Target, a LysM domain-containing protein from Paenibacillus: MLGGDLDAYASSDHTPIEYSVEIVNGDTLWSIASKHVHKGQDVREYIYNLKKVNGLKSSILQEGQTLRLP

Starting binder, a 79-residue minibinder: SNEDIKKKLKILVQLVDPLLEKGFSQEAVKKVAKKAADYFTKDDLKSLEKEVEEDFANDKEYIHRLHSFILVIEDFKDS

Predicted structure:
């Protein structure tokens, strides 16, 4: 492969397992963020990141929607 | 004033409670949130976020639903 140095950056064949959740009835951005917010992080900051990672334009969630957790 | 925000909290609750009782449809949430965005200022929404935590401290699930509804109202004020 060309660019052996770049292969070092992507060479881990072990892909990290990413946490995600499937939205069920009753879930909200706030409830999900409150459960998963990192220590020292504000819930609104987590919500901002959550929307960014998932490309969300709206704060309304749909049942069955999958969200990646930042 | 404190009394003014208490009145506005009552209005917020009156808007949200029927949505909770009948189940949230995306369409119903949008319709209610658009009307709320015409009524509440951005300063109102900041104050309501805190007031909800104080007034409903024993019901975290309800707080989360009210907070998330405030987020939806904000969507319609940010355009």
């Amino acid at each position: 492969m060309l660019g052996g140095d770049l292969d070092a950056y992507a060479s881990s064949d072990h892909t990290p397992i990413e946490y995600s959740v499937e939205i069920v009835n009753g879930d909200t951005l706030w409830s999900i963020a409150s459960k998963h917010v990192h220590k020292g992080q504000d819930v609104r900051e987590y919500i901002y990141n959550l929307k960014k990672v998932n490309g969300l334009k709206s704060s309304i969630l749909q049942e069955g929607q999958t969200l990646r957790l930042p | 004033s404190n009394e003014d925000i208490k009145k506005k909290l009552k209005i917020l609750v009156q808007l949200v409670d029927p949505l909770l009782e009948k189940g949230f449809s995306q369409e119903a949430v949008k319709k209610v949130a658009k009307k709320a965005a015409d009524y509440f200022t951005k300063d109102d929404l900041k104050s309501l976020e805190k007031e909800v935590e104080e007034d409903f401290a024993n019901d975290k699930e309800y707080i989360h639903r009210l907070h998330s509804f405030i987020l939806v109202i904000e969507d319609f004020k940010d355009s």

LysM domains are best known for binding cell-wall sugars such as peptidoglycan. The site on this one combined a greasy, aromatic surface with charged and polar edges. W30, L29 and I47 of the target supplied the first, with I60 forming a separate greasy patch; R44 and K51 supplied positive charge; and T28, S31, S34, S58 and S59 offered polar groups.

The starting binder met this surface mostly with its fourth helix. Its H64, H67 and L71 lay against the target's W30, and L71 also touched L29 and I47. S68 hydrogen-bonded to T28 and to the backbone of W30. E74 formed a salt bridge with R44, and D75 formed one with K51 while hydrogen-bonding to S59. From helix 3, E49 also paired with R44. From helix 2, Q26, V29 and K30 covered I60, joined by V72 of helix 4.

Everything here, structures and binding outcomes alike, was computed from models of the two proteins together; nothing was measured. Each mutant was built on the current lead and replaced it only if predicted to bind better.

## Mutant 1: H64→M

With H64→M, the binder likely ranked below the current lead. H64, on helix 4, had lain against the target's W30 and S31 and hydrogen-bonded to S34. No dependable placement was found for M64. Methionine is greasy and a poor hydrogen-bonding partner, so losing the polar link to S34 may have contributed.

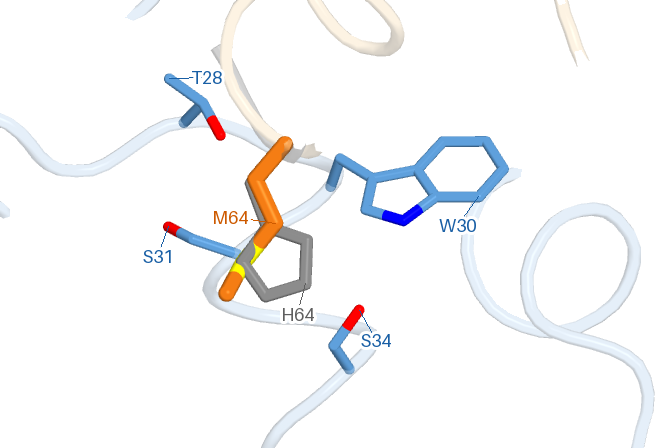
H64→M near the target's T28, W30, S31 and S34, with the old side chain in gray, the new one in orange and the target's residues in blue. Dashes in these pictures mark polar contacts in a single prediction; the description keeps to bonds found in a majority of the models.

## Mutant 2: V29→A and H64→K

Once V29→A and H64→K were introduced together, the binder became a weaker binder, by prediction. V29, on helix 2, had packed against the target's I60, while H64 still touched W30 and S31 and bonded to S34. Neither new side chain could be placed reliably. Alanine offers less greasy surface than valine, which may have hurt at I60, but the pair was tested together and the loss cannot be divided between them.

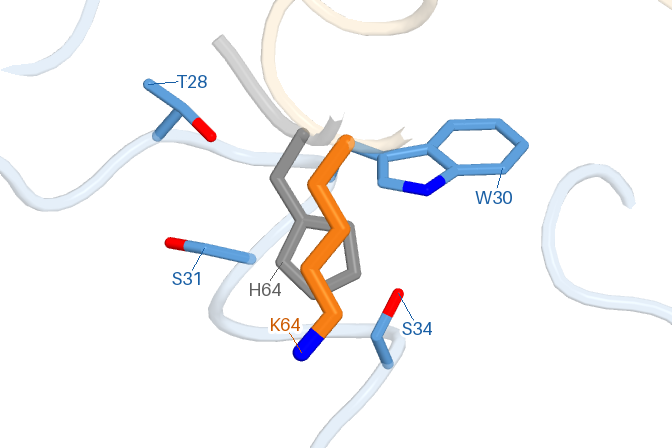
H64→K beside the target's T28, W30, S31 and S34.

## Mutant 3: L71→H and D75→F

The pair L71→H and D75→F weakened predicted binding to the target, and by a large margin. L71 had packed against L29, W30 and I47 of the target; D75 had held K51 through a salt bridge and S59 through hydrogen bonds. The model gave no trustworthy position for either replacement. Phenylalanine has no charge with which to pair with K51, a likely part of the cost, though the share due to L71→H remains unknown.

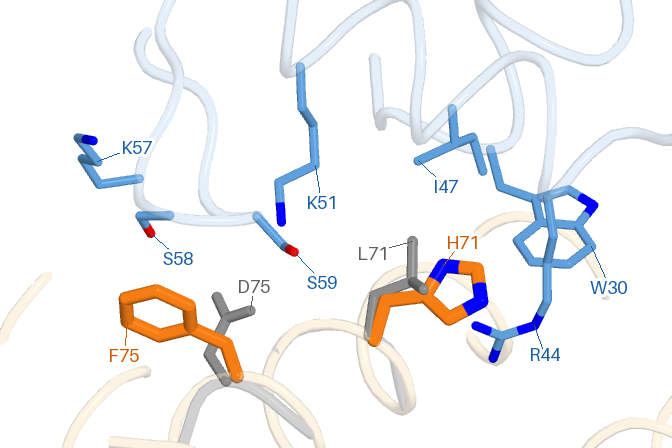
L71→H and D75→F laid onto the earlier design's pose, with the target's W30, R44, I47, K51, K57, S58 and S59.

## Mutant 4: S68→Q

In silico, the S68→Q variant's affinity improved over the current lead, so Q68 was carried forward. S68, on helix 4, had touched T28 and hydrogen-bonded to it and to the backbone of W30. Q68 still touched T28, but its side chain now bonded to the backbone of L29 and S59. Glutamine's longer polar side chain probably suited this stretch of exposed backbone. Elsewhere, R65 gained a hydrogen bond to the backbone of G26, while V29 lost I60, H67 its hydrogen bond to W30, and L71 its contact with I47.

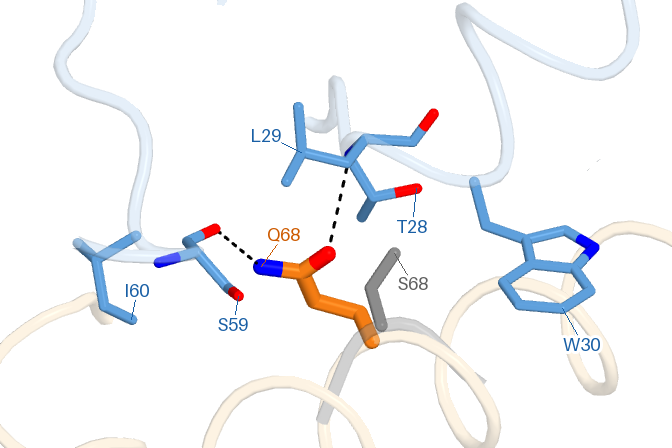
S68→Q among the target's T28, L29, W30, S59 and I60.

## Mutant 5: H67→Y and L71→Y

The expected consequence of H67→Y with L71→Y was strongly weakened binding. In the lead, H67 had packed against the target's W30 and L71 against L29. Neither tyrosine settled into a convincing pose. Both are bulkier than the residues they replaced, so crowding is a plausible cause, but this mutant alone could not show which one did the harm.

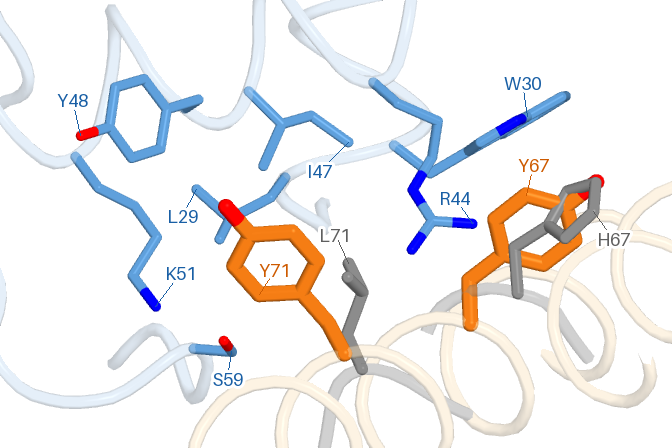
H67→Y and L71→Y near the target's L29, W30, R44, I47, Y48, K51 and S59.

## Mutant 6: E49→D

With E49→D, the binder likely ranked above the current lead, and D49 joined Q68 in the design. E49, on helix 3, had packed against W30 and R44 of the target and formed a salt bridge with R44. D49 gave up W30 but kept R44 and the salt bridge, as expected of a side chain with the same negative charge. Q68 also gained a hydrogen bond to the backbone of W30, and L71 regained I47, while H64 lost S31 and R65 its packing on G26. These shifts do not clearly account for the gain.

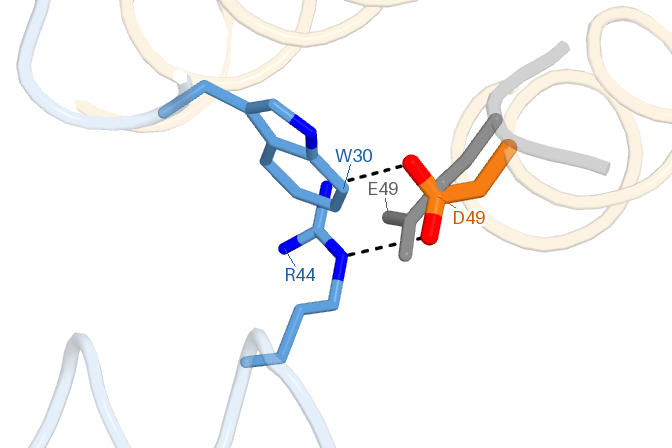
E49→D facing the target's W30 and R44.

## Mutant 7: Q68→L and V72→K

Once Q68→L and V72→K were introduced, the binder became a much weaker binder, according to the model. Q68 had touched T28 and hydrogen-bonded to the backbone of L29, W30 and S59; V72 had packed against I60. Neither replacement had a dependable pose. Leucine's side chain cannot hydrogen-bond, and lysine brings charge to a greasy contact, so either change, or both, may have been costly.

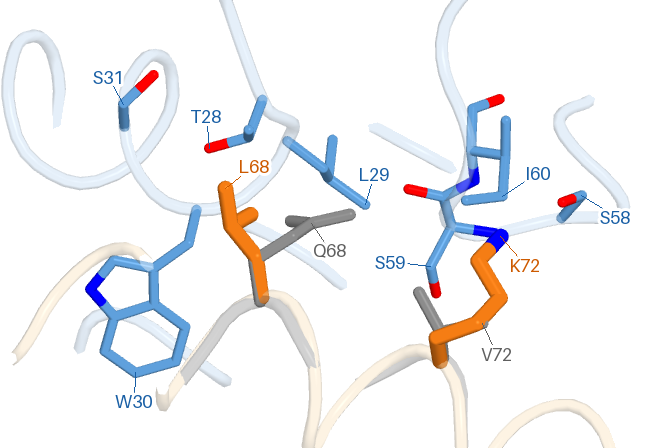
Q68→L and V72→K laid onto the earlier design's pose, with the target's T28, L29, W30, S31, S58, S59 and I60.

## Mutant 8: Q26→A

Q26→A weakened predicted binding to the target. Q26, on helix 2, had packed against I60, and A26 made only marginal contact there. R65 also lost its hydrogen bond to the backbone of G26. Alanine's small side chain probably covered less of I60.

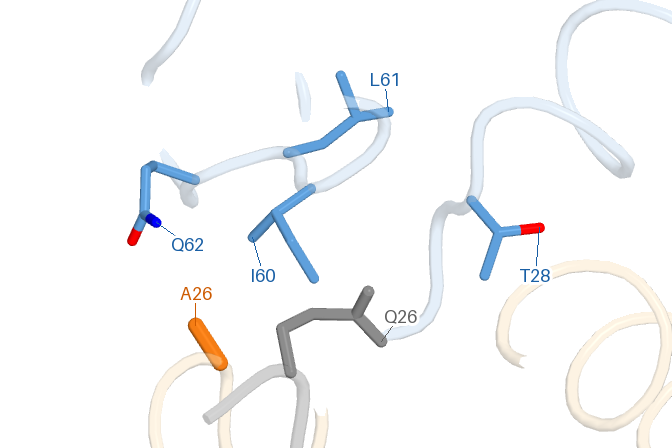
Q26→A near the target's T28, I60, L61 and Q62.

## Mutant 9: F24→Y and L71→Q

In silico, the affinity of the variant with F24→Y and L71→Q declined sharply relative to the current lead. F24, in a loop, had packed against T28, a contact Y24 did not keep. L71 had packed against W30 and I47; Q71 kept only I47, though its own backbone now hydrogen-bonded to S59. Q68 lost its bonds to the backbone of L29 and W30, and R65 its bond to G26. New contacts from K46 to R44 and from D49 to W30 did not make up for this. Polar glutamine was probably a poor match for W30, though F24→Y may share the blame.

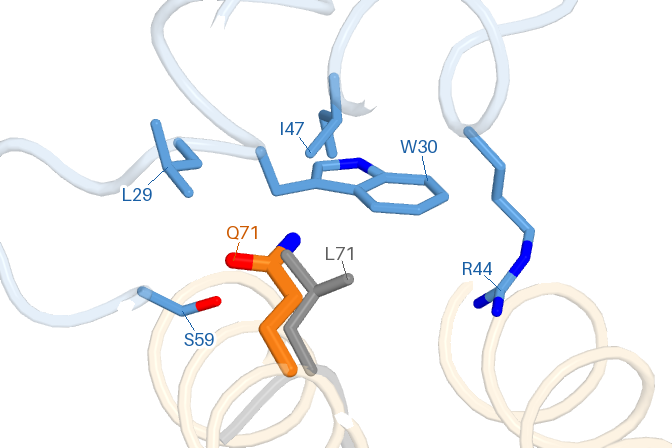
L71→Q beside the target's L29, W30, R44, I47 and S59.

## Mutant 10: L71→Y

The modelled consequence of L71→Y, now tested alone, was severely weakened binding. L71 had packed against W30 and I47, and Y71 found no reliable place against them. Tyrosine is larger than leucine and carries a polar hydroxyl, either of which could explain the poor fit. This replacement was therefore predicted to be damaging without any help from H67→Y.

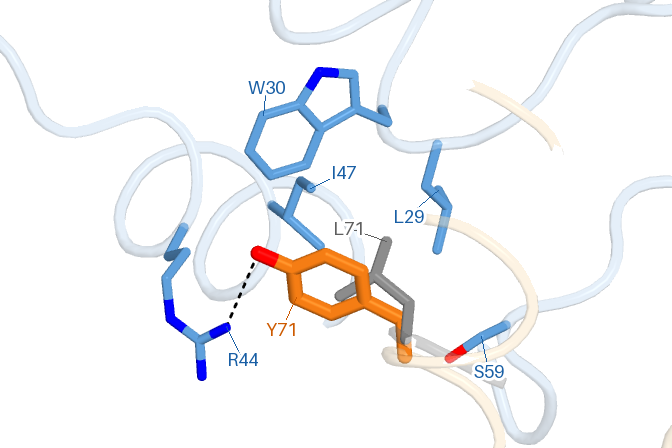
L71→Y facing the target's L29, W30, R44, I47 and S59.

## Mutant 11: H67→Y and E74→D

With H67→Y and E74→D, the binder likely ranked far below the current lead. Y67 still packed against W30, as H67 had. E74, however, had formed a salt bridge with R44, and D74 made no lasting contact. Aspartate has the same charge but a shorter side chain, which may have left it out of reach. The two changes were not separated.

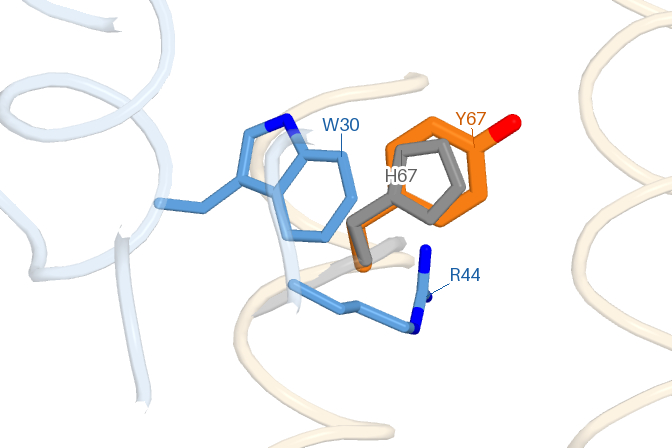
H67→Y near the target's W30 and R44.

## Mutant 12: E53→K and H64→D

Once E53→K and H64→D were introduced, the binder became a tighter binder, by prediction, and both were carried forward. Residue 53, on helix 3, touched nothing on the target before or after. H64 had packed against W30; D64 did the same and added a hydrogen bond to it. That bond is a reasonable explanation, but E53→K was not tested apart, so its contribution is unknown.

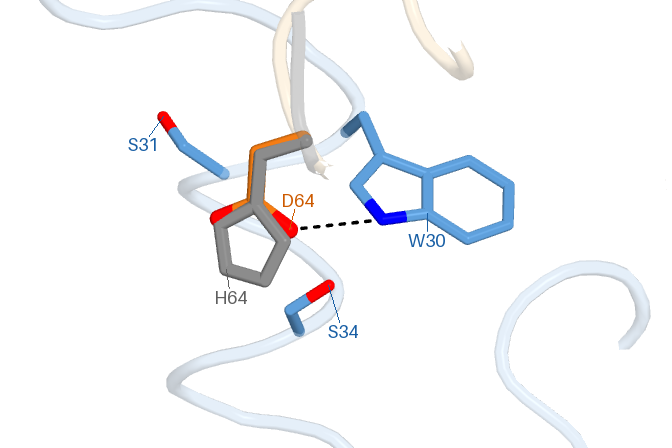
H64→D near the target's W30, S31 and S34.

## Mutant 13: F24→M and E74→Y

Together, F24→M and E74→Y greatly weakened predicted binding to the target. M24 lost the contact F24 had made with T28, and Y74 lost the salt bridge E74 had made with R44. Q26 gained a hydrogen bond to Q62, but R65 lost its own to the backbone of G26. Tyrosine is normally uncharged and could not replace the salt bridge, a likely but not isolated cause.

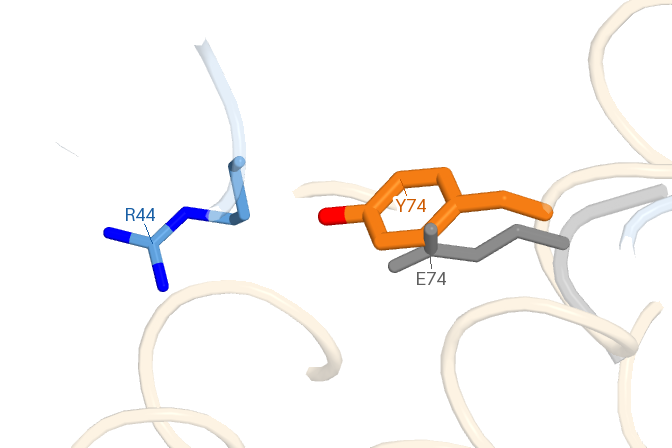
E74→Y facing the target's R44.

## Mutant 14: Q26→A

In silico, the Q26→A variant's affinity was about on par with the current lead, which stayed as it was. The same replacement had been predicted harmful before K53 and D64 were present. Again Q26 had packed against I60 and A26 scarcely reached it, but this time R65 kept its bond to G26. The contacts do not settle why the result differed.

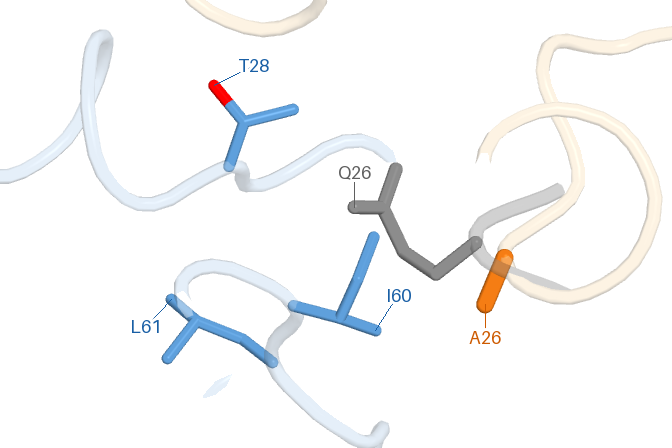
Q26→A, on the later lead, near the target's T28, I60 and L61.

## Mutant 15: H67→L

The predicted consequence of H67→L was greatly weakened binding. L67 still packed against W30, as H67 had, but D64 lost its hydrogen bond to W30. Leucine is neither aromatic nor polar, so it may have suited the surroundings of W30 less well, although contact was retained.

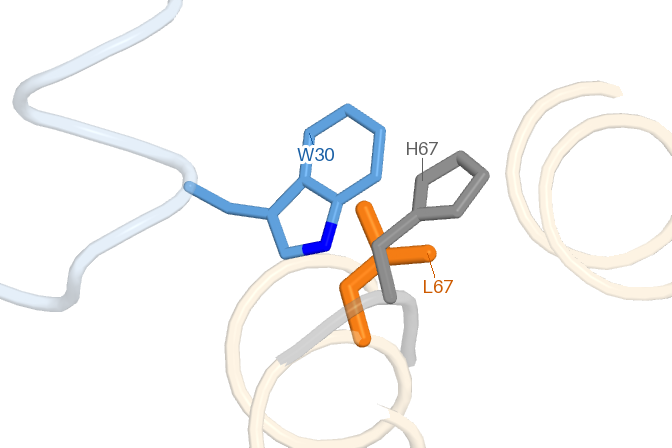
H67→L against the target's W30.

## Mutant 16: K30→R

With K30→R, the binder likely ranked alongside the current lead, and K30 was kept. Both side chains packed against I60 from helix 2. Both are long and positively charged, which fits the near-equal result.

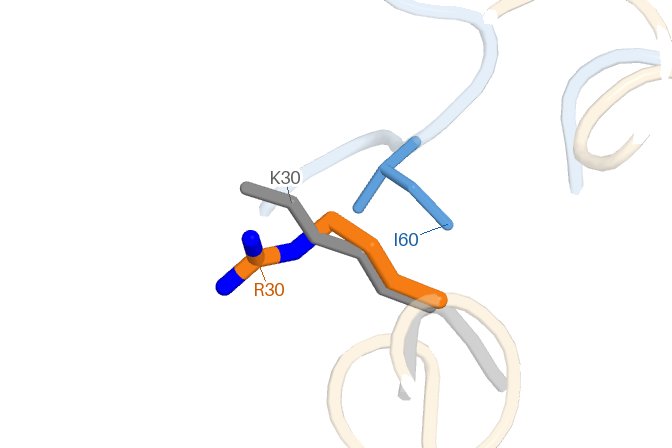
K30→R beside the target's I60.

## Mutant 17: R65→F and D75→L

Once R65→F and D75→L were introduced, the binder became a far weaker binder in the model. R65 had hydrogen-bonded to the backbone of G26. D75 had paired with K51, packed against S58 and S59, and hydrogen-bonded to S59. Neither replacement could be placed with confidence. Both are greasy and uncharged, so neither could restore the polar links, but their separate costs are unknown.

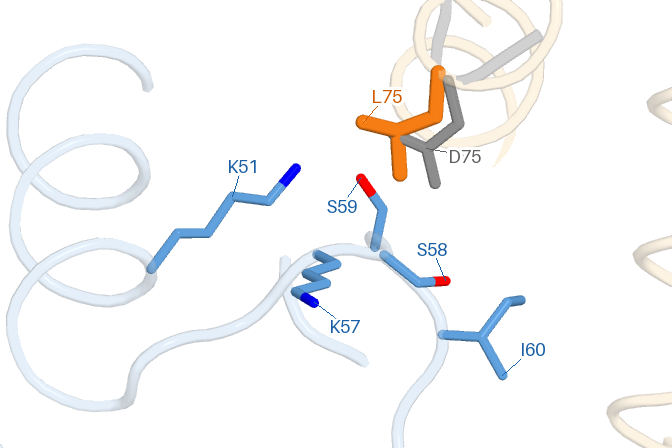
D75→L laid onto the earlier design's pose, with the target's K51, K57, S58, S59 and I60.

## The final design

The best design was the lead left standing after the last mutant, carrying E49→D, E53→K, H64→D and S68→Q. It was predicted to bind far better than the starting binder.

Final binder: SNEDIKKKLKILVQLVDPLLEKGFSQEAVKKVAKKAADYFTKDDLKSLDKEVKEDFANDKEYIDRLHQFILVIEDFKDS

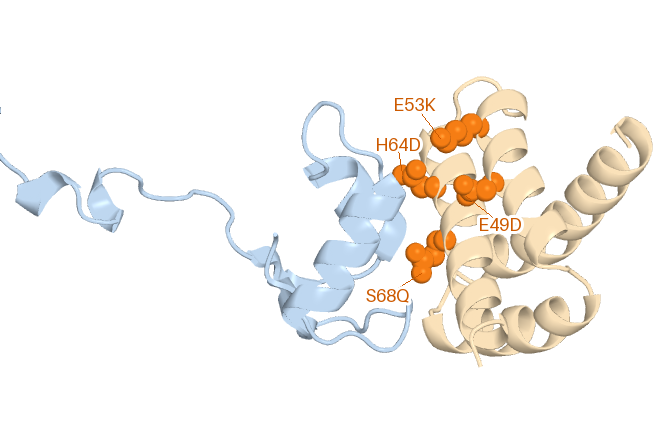
The whole final complex, with the target in pale blue, the binder in pale orange and the side chains that differ from the start shown as orange spheres.

## What this target wants from a binder

The predictions favor a fourth helix that sets a greasy side chain among polar and charged ones. At position 71, they favor leucine against the target's L29, W30 and I47. Tyrosine alone was strongly disfavored there, and histidine and glutamine appeared only in mutants that fared badly with a second change. At 67, histidine is favored beside W30: leucine alone was predicted to be much worse, and tyrosine failed in both pairs that contained it. Touching W30 was not enough by itself.

At 68, a long polar side chain such as glutamine is favored, because it can bond to the exposed backbone of L29, W30 and S59. At 64, aspartate looks best, with the caution that it arrived alongside E53→K; methionine was predicted to be worse, as was lysine in a pair.

Negative charge is favored opposite the target's positive residues: aspartate at 49 and glutamate at 74 for R44, and aspartate at 75 for K51. Length seems to matter too, since aspartate helped at 49 but appeared in a failed pair at 74. Replacing the acids at 74 or 75 with uncharged residues is best avoided, although those tests always included another change.

The I60 patch looks more forgiving at its edge. Lysine and arginine were nearly equivalent at 30, and alanine at 26 was harmful in one lead but neutral in a later one. Keeping valine at 72, phenylalanine at 24 and arginine at 65 is the cautious choice, as their replacements were tested only in pairs that did badly.